Scientist: The target is a CENP-V/GFA domain-containing protein from Sistotremastrum: MSTPAAAEPASQTYKGHCHCGKFAYEFKHPSLDEYKAMTCNCSICSRKAYVHSKFLPVDDITFTSGSREELSKYIWKNGVVHHLFCPVDGCAVGAYVAPQNAMSINLNNVEDIDIAKVDKFMNNGKDS

The starting binder is a nanobody: QVQLVESGGGLVQAGGSLRLSCTASGRTEHIQFMAWFRQAPGKERDRVSAIDDDGRIIWYHDSVKGRFTISRDNAKNTVYLQMNSLKPEDTAVYYCAASFGFGYDDEDFVNYWGQGTQVTVSS

Here is the predicted structure of the unmutated complex.
Amino acid sequence: MSTPAAAEPASQTYKGHCHCGKFAYEFKHPSLDEYKAMTCNCSICSRKAYVHSKFLPVDDITFTSGSREELSKYIWKNGVVHHLFCPVDGCAVGAYVAPQNAMSINLNNVEDIDIAKVDKFMNNGKDS
Amino acid sequence: QVQLVESGGGLVQAGGSLRLSCTASGRTEHIQFMAWFRQAPGKERDRVSAIDDDGRIIWYHDSVKGRFTISRDNAKNTVYLQMNSLKPEDTAVYYCAASFGFGYDDEDFVNYWGQGTQVTVSS
């Protein structure tokens, strides 16, 4: 009980940015070679074309340009989910879940990865 | 496909303690949150506590804060709810829940439910 949980997969630092560069950020995340990223078929996630990272506490995400507070947001589910995007170019940055104070990063914005090779699974949000 | 199996429910006197367990099996690699809900007779099911896979995001309903402790053992895919200083109003069926990432604040975000375990606190 005082012993840490079993070791997580190896982690590394990833960098992401919107297309225009106004927002740039870094975050530690399990290796995307081993992490199976979530997609969701609900109407907003499909329109945003998310490939969701693990949901991270917001303090694990460091903005190197701009800030999370400066992102535009679309508030959903009675304030529970905020969809964050760049106000200049519209890039979907991530989905913030207010009660957990945590958010996913849209992996399509992450540098130096081949998004087509990231393993993905689909959450069925449309039929729930 | 994920199965959640709760155990540890029972009858206990007010002021007593119980420890609930929920073991997940199957394709558990996508689960980021596990949570406990409870439903008292005649009431809606309500959130009790939740924990993420790292143990870094932990939540308690105000009615149980300070009395209940959630923890997990990832090697066993098991989440525990230690319930101390139990009160008759804690009487309910307790359900384990699992979510991929959007959490537990809306039951629509819960991807898997357990069958429930009865907790009865007598005065």

How does it sit?

Colleague: Numbering sequentially along each chain, Q32 in CDR1 lies against the target's K54 and F55. In CDR2, D53 and D54 form salt bridges with target K54, and R56 with target D60. CDR3 rests F100 and F102 on a hydrophobic surface including target M38, F55, V81 and F121. All structures and binding changes here are computed predictions, not laboratory measurements. The best design so far is our reference.

Scientist: What does Q32→M + N111→E do?

Colleague: Q32 hydrogen-bonds to the backbone of target F55, and N111 to target N123. This variant is expected to be a much weaker binder. M32 keeps only the K54 contact, and E111 hardly reaches N123. The lost hydrogen bonds probably matter, though neither replacement can be blamed alone.

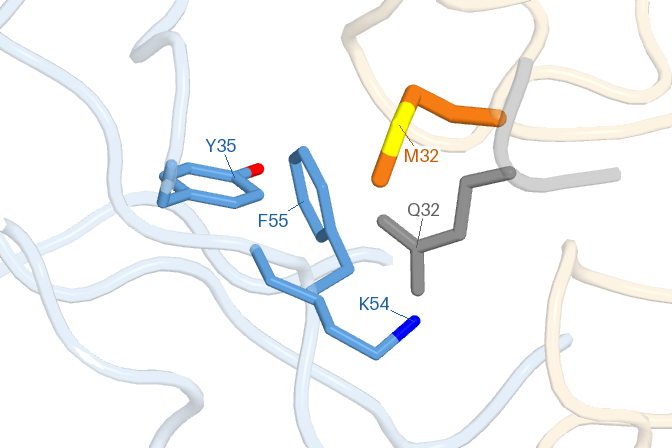
Q32→M, with the old side chain gray, the new one orange, and target Y35, K54 and F55 blue. In every panel, a dashed line is a polar contact in that particular model; the text goes by what most predictions agree on, which may be fewer bonds.

Scientist: And Y104→D + D106→Y?

Colleague: Y104 leans on target Q100, while D106 pairs with target K77. Together the replacements are predicted to be helpful, and the variant becomes the reference. The binder shifts: D104 hydrogen-bonds to target W76 and touches K77, while Y106 meets target P99. Exchanging the acid and the ring may suit both neighborhoods.

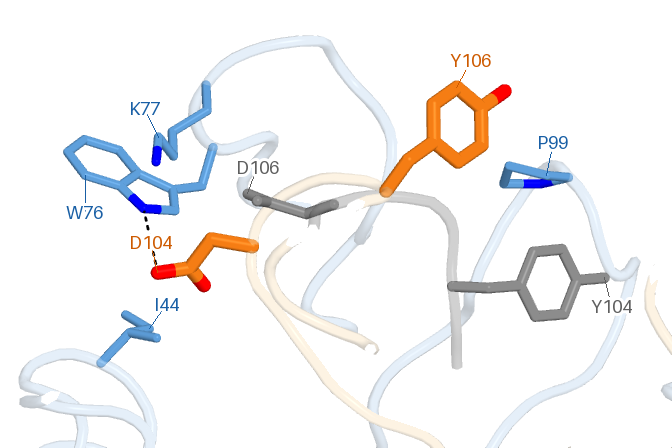
Y104→D + D106→Y near target W76, K77 and P99, with the old binder laid onto the new pose.

Scientist: What about N111→Q, at the hydrogen bond to target N123?

Colleague: It is predicted to be harmless but no gain, so the reference stays. Glutamine makes the same bond, suggesting either amide serves.

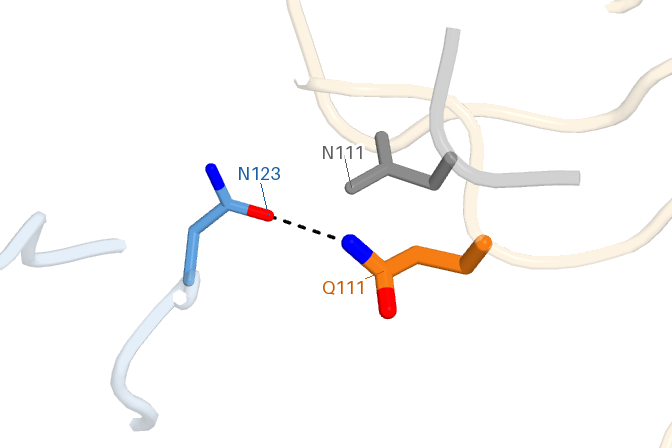
N111→Q beside target N123.

Scientist: F100 rests against target F121 and N123. What happens with F100→A?

Colleague: That is expected to enhance affinity, and it is carried forward. Alanine still touches F121, while binder I57, W59 and F102 gain contacts with target F55, Q100 and V97, respectively. Some other contacts go, but removing the ring may let the loops settle better.

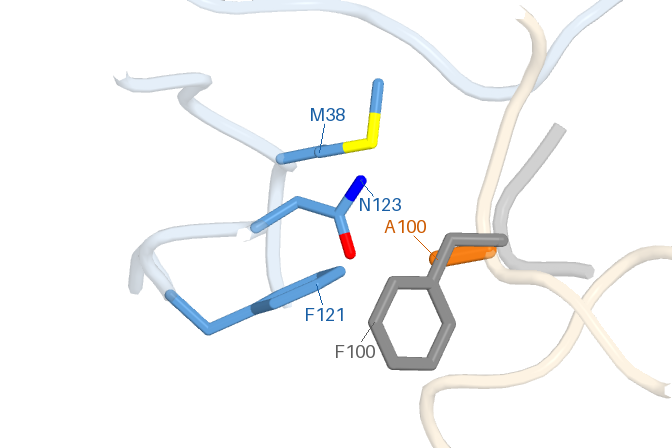
F100→A with target M38, F121 and N123.

Scientist: How does I57→L + G103→L fare?

Colleague: I57 nestles among target F55, L56, P57, Q100 and A102; G103 grazes target V80 and V81. The pair is predicted to be very damaging. In a shifted pose, L57 retains only P57 and A102, and L103 just brushes Q100. Isoleucine's shape, glycine's flexibility or both may be needed.

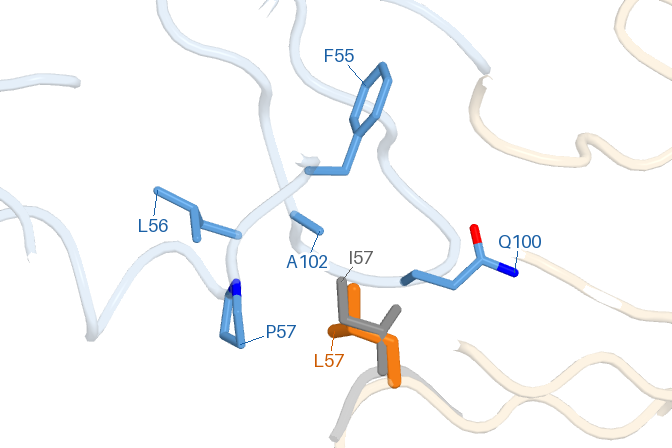
I57→L among target F55, L56, P57, Q100 and A102.

Scientist: What does N111→Q do now that A100 is present?

Colleague: N111 still bonds to target N123, and the replacement is predicted to be tolerated, with essentially no change. Q111 preserves that bond, which probably explains why. The reference keeps asparagine.

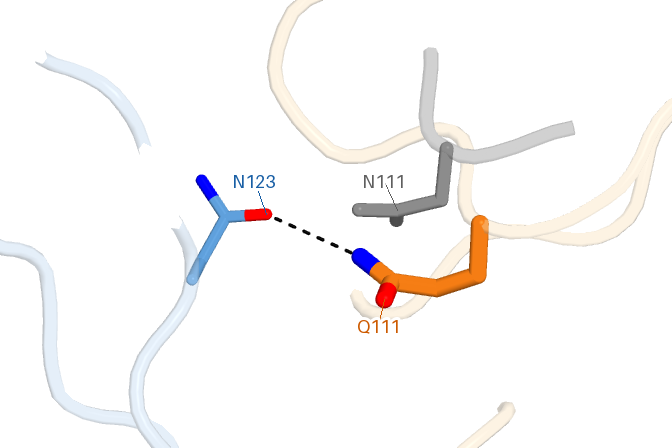
N111→Q next to target N123.

Scientist: And D105→P?

Colleague: D105 only skims target K77 and N78. Proline is expected to reduce affinity. It reaches target P99, but the binder moves, separating its Q32 from target K54 and its W59 from target Q100. Proline's rigid backbone may distort the loop.

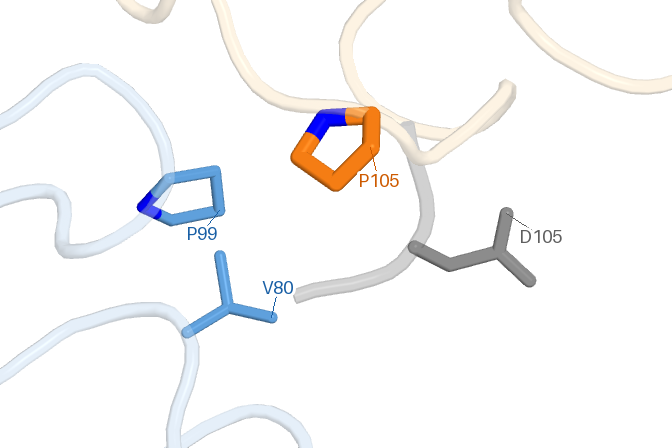
D105→P near target V80 and P99, with the old binder superimposed on the new pose.

Scientist: What about Q32→N + D54→E?

Colleague: Q32 holds the target's F55 backbone, and D54 pairs with target K54. A far weaker binder is expected. The pose changes, and although E54 keeps the salt bridge, N32 loses its hold and merely grazes target Y35. The shorter amide may not reach F55, but its effect isn't isolated.

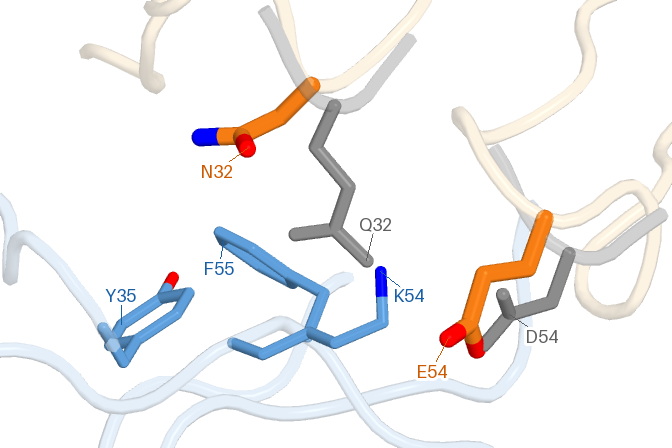
Q32→N + D54→E with target Y35, K54 and F55.

Scientist: How about F33→L + R56→Q?

Colleague: F33 touches target F55, while R56 lies on target P57 and pairs with D60. This combination is predicted to be severely harmful. No reliable pose emerges, so there are no new contacts to interpret. Losing the ring, the charge or both could be responsible.

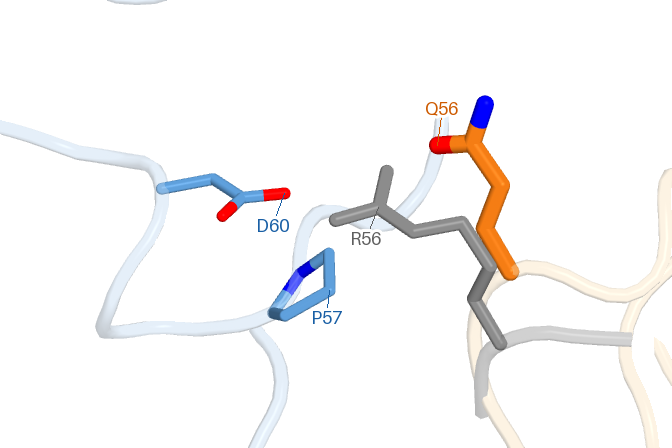
R56→Q with target P57 and D60.

Scientist: What does D105→E make of that marginal contact with target K77 and N78?

Colleague: It is predicted to be damaging. Glutamate reaches target S128 instead, and the contacts don't explain the decline.

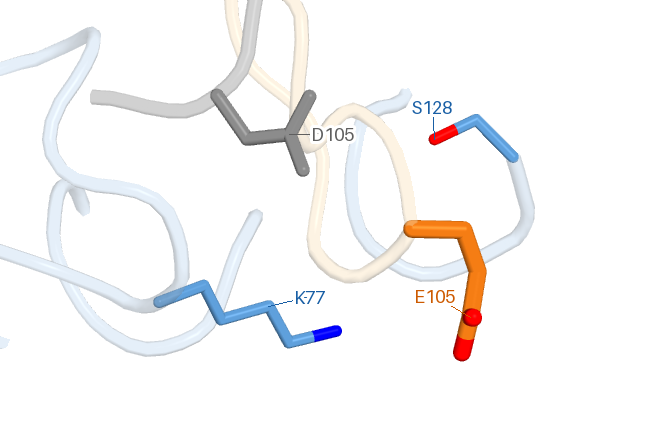
D105→E near target K77 and S128, with the old binder laid onto the new pose.

Scientist: And F109→K?

Colleague: F109 sits against target C40. With lysine, the variant is expected to be a weaker binder. K109 touches target G125, while binder D104 loses hydrogen bonds to the backbone of target V80 and V81. The ring may help position the rest of CDR3.

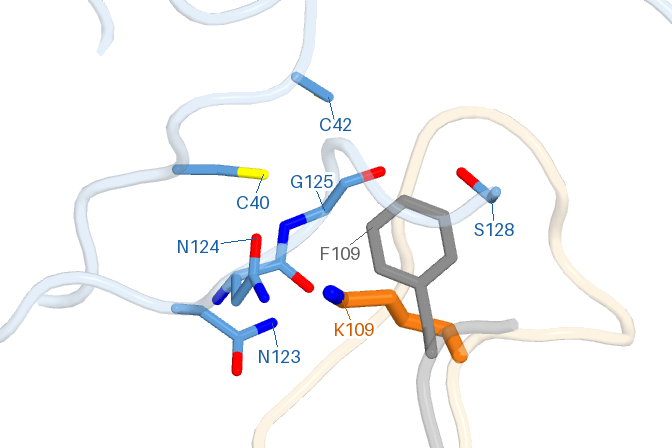
F109→K near target C40, C42 and G125.

Scientist: H30 contacts target K36 and F121. What follows from H30→Y?

Colleague: The replacement is predicted to be harmful. Tyrosine keeps both contacts and adds a hydrogen bond to K36, but the pose shifts. Accommodating the larger ring may cost more than the bond returns.

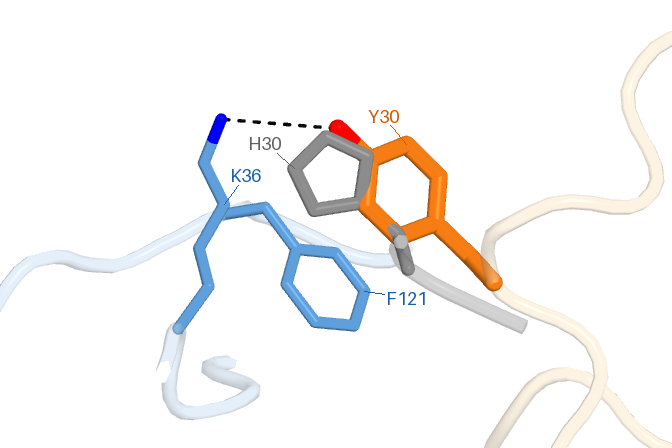
H30→Y with target K36 and F121.

Scientist: What about D105→I?

Colleague: The reference still has D105, scarcely touching target K77 and N78. Isoleucine is predicted to be advantageous, making this the new reference. I105 lies against target V97 and P99, binder D104 gains a hydrogen bond to target Q100, and binder Y106 meets K77. A hydrophobic side chain seems to suit this patch better than either acid, provided it doesn't constrain the backbone as proline does.

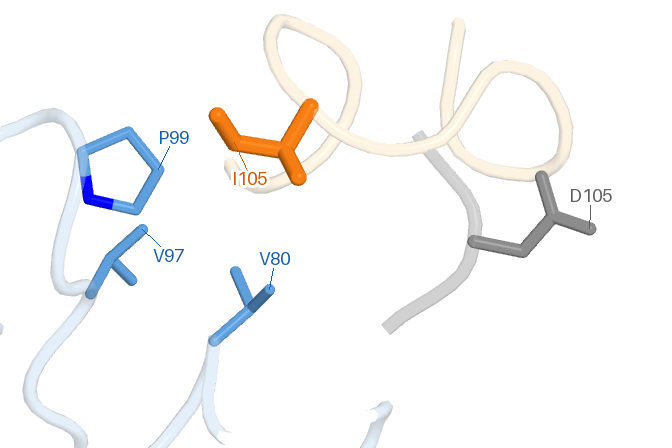
D105→I near target V80, V97 and P99, with the old binder superimposed on the new pose.

Scientist: And F33→Y?

Colleague: F33 now contacts target F55 and Q100. Adding the hydroxyl is expected to reduce affinity sharply. Y33 keeps F55 but loses Q100, and binder F109 leaves target C40. Perhaps a polar group fits poorly here, though these modest changes hardly explain so large an effect.

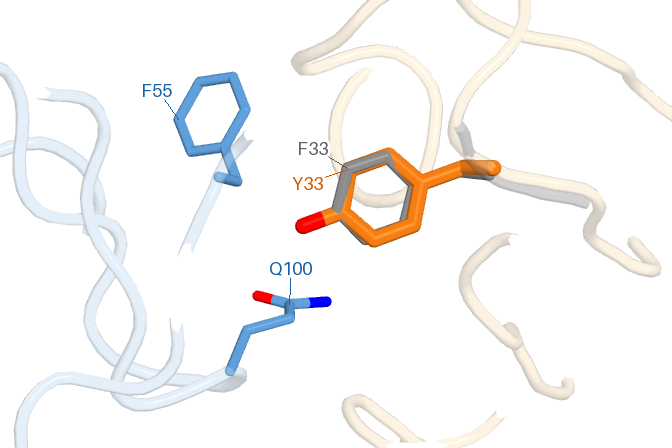
F33→Y beside target F55 and Q100.

Scientist: How does F109→P fare?

Colleague: In the reference, F109 covers target C40, C42 and G125. Proline is predicted to be highly damaging. It lies along target N123, N124, G125 and S128 in an altered pose, and binder F102 loses target M38 and H52. As with lysine, removing the ring appears to unsettle CDR3.

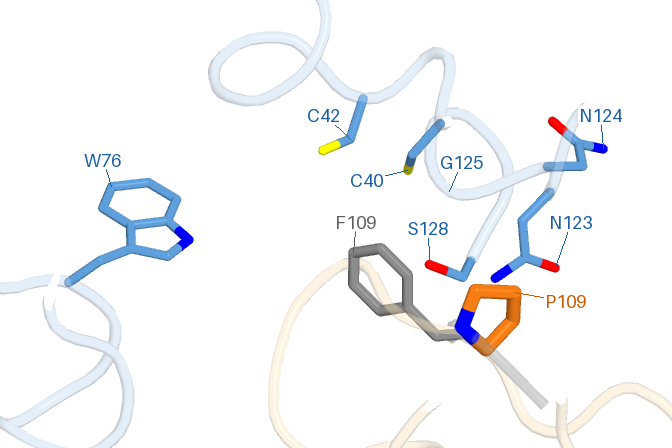
F109→P among target C40, C42, N123, N124, G125 and S128.

Scientist: Which design is best overall?

Colleague: The one carrying F100→A + Y104→D + D105→I + D106→Y, expected to be a much stronger binder than the start, with a confidently predicted interface: QVQLVESGGGLVQAGGSLRLSCTASGRTEHIQFMAWFRQAPGKERDRVSAIDDDGRIIWYHDSVKGRFTISRDNAKNTVYLQMNSLKPEDTAVYYCAASAGFGDIYEDFVNYWGQGTQVTVSS

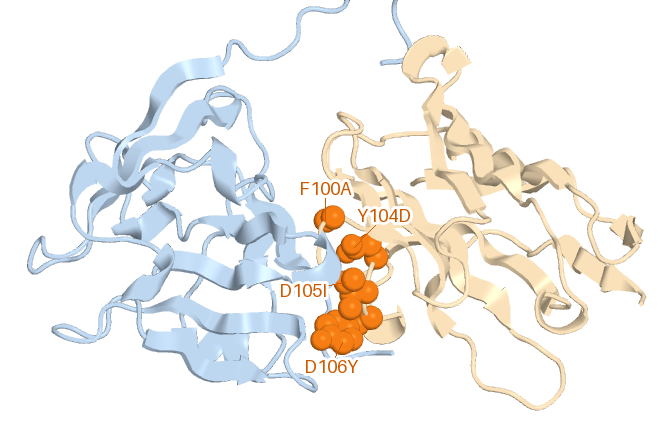
The final complex, with the target pale blue, the binder pale orange, and side chains that differ from the start as orange spheres.

Scientist: So what does this target want from a binder?

Colleague: The predictions favor hydrophobic CDR3 contacts: F102 on the surface around target M38, F55 and V81, I105 against target V97 and P99, and F109 beside target C40 and C42. They prefer small alanine to phenylalanine at binder position 100, favor D104 and Y106 as a pair, and accept either amide at 111.

In the other loops, they favor keeping H30 and F33, along with Q32's bond to the target backbone, I57's fit, and the salt bridges to target K54 and D60, although those latter features are never tested singly. They argue against proline at binder positions 105 and 109, an acid at 105, lysine at 109, and tyrosine at 30 or 33.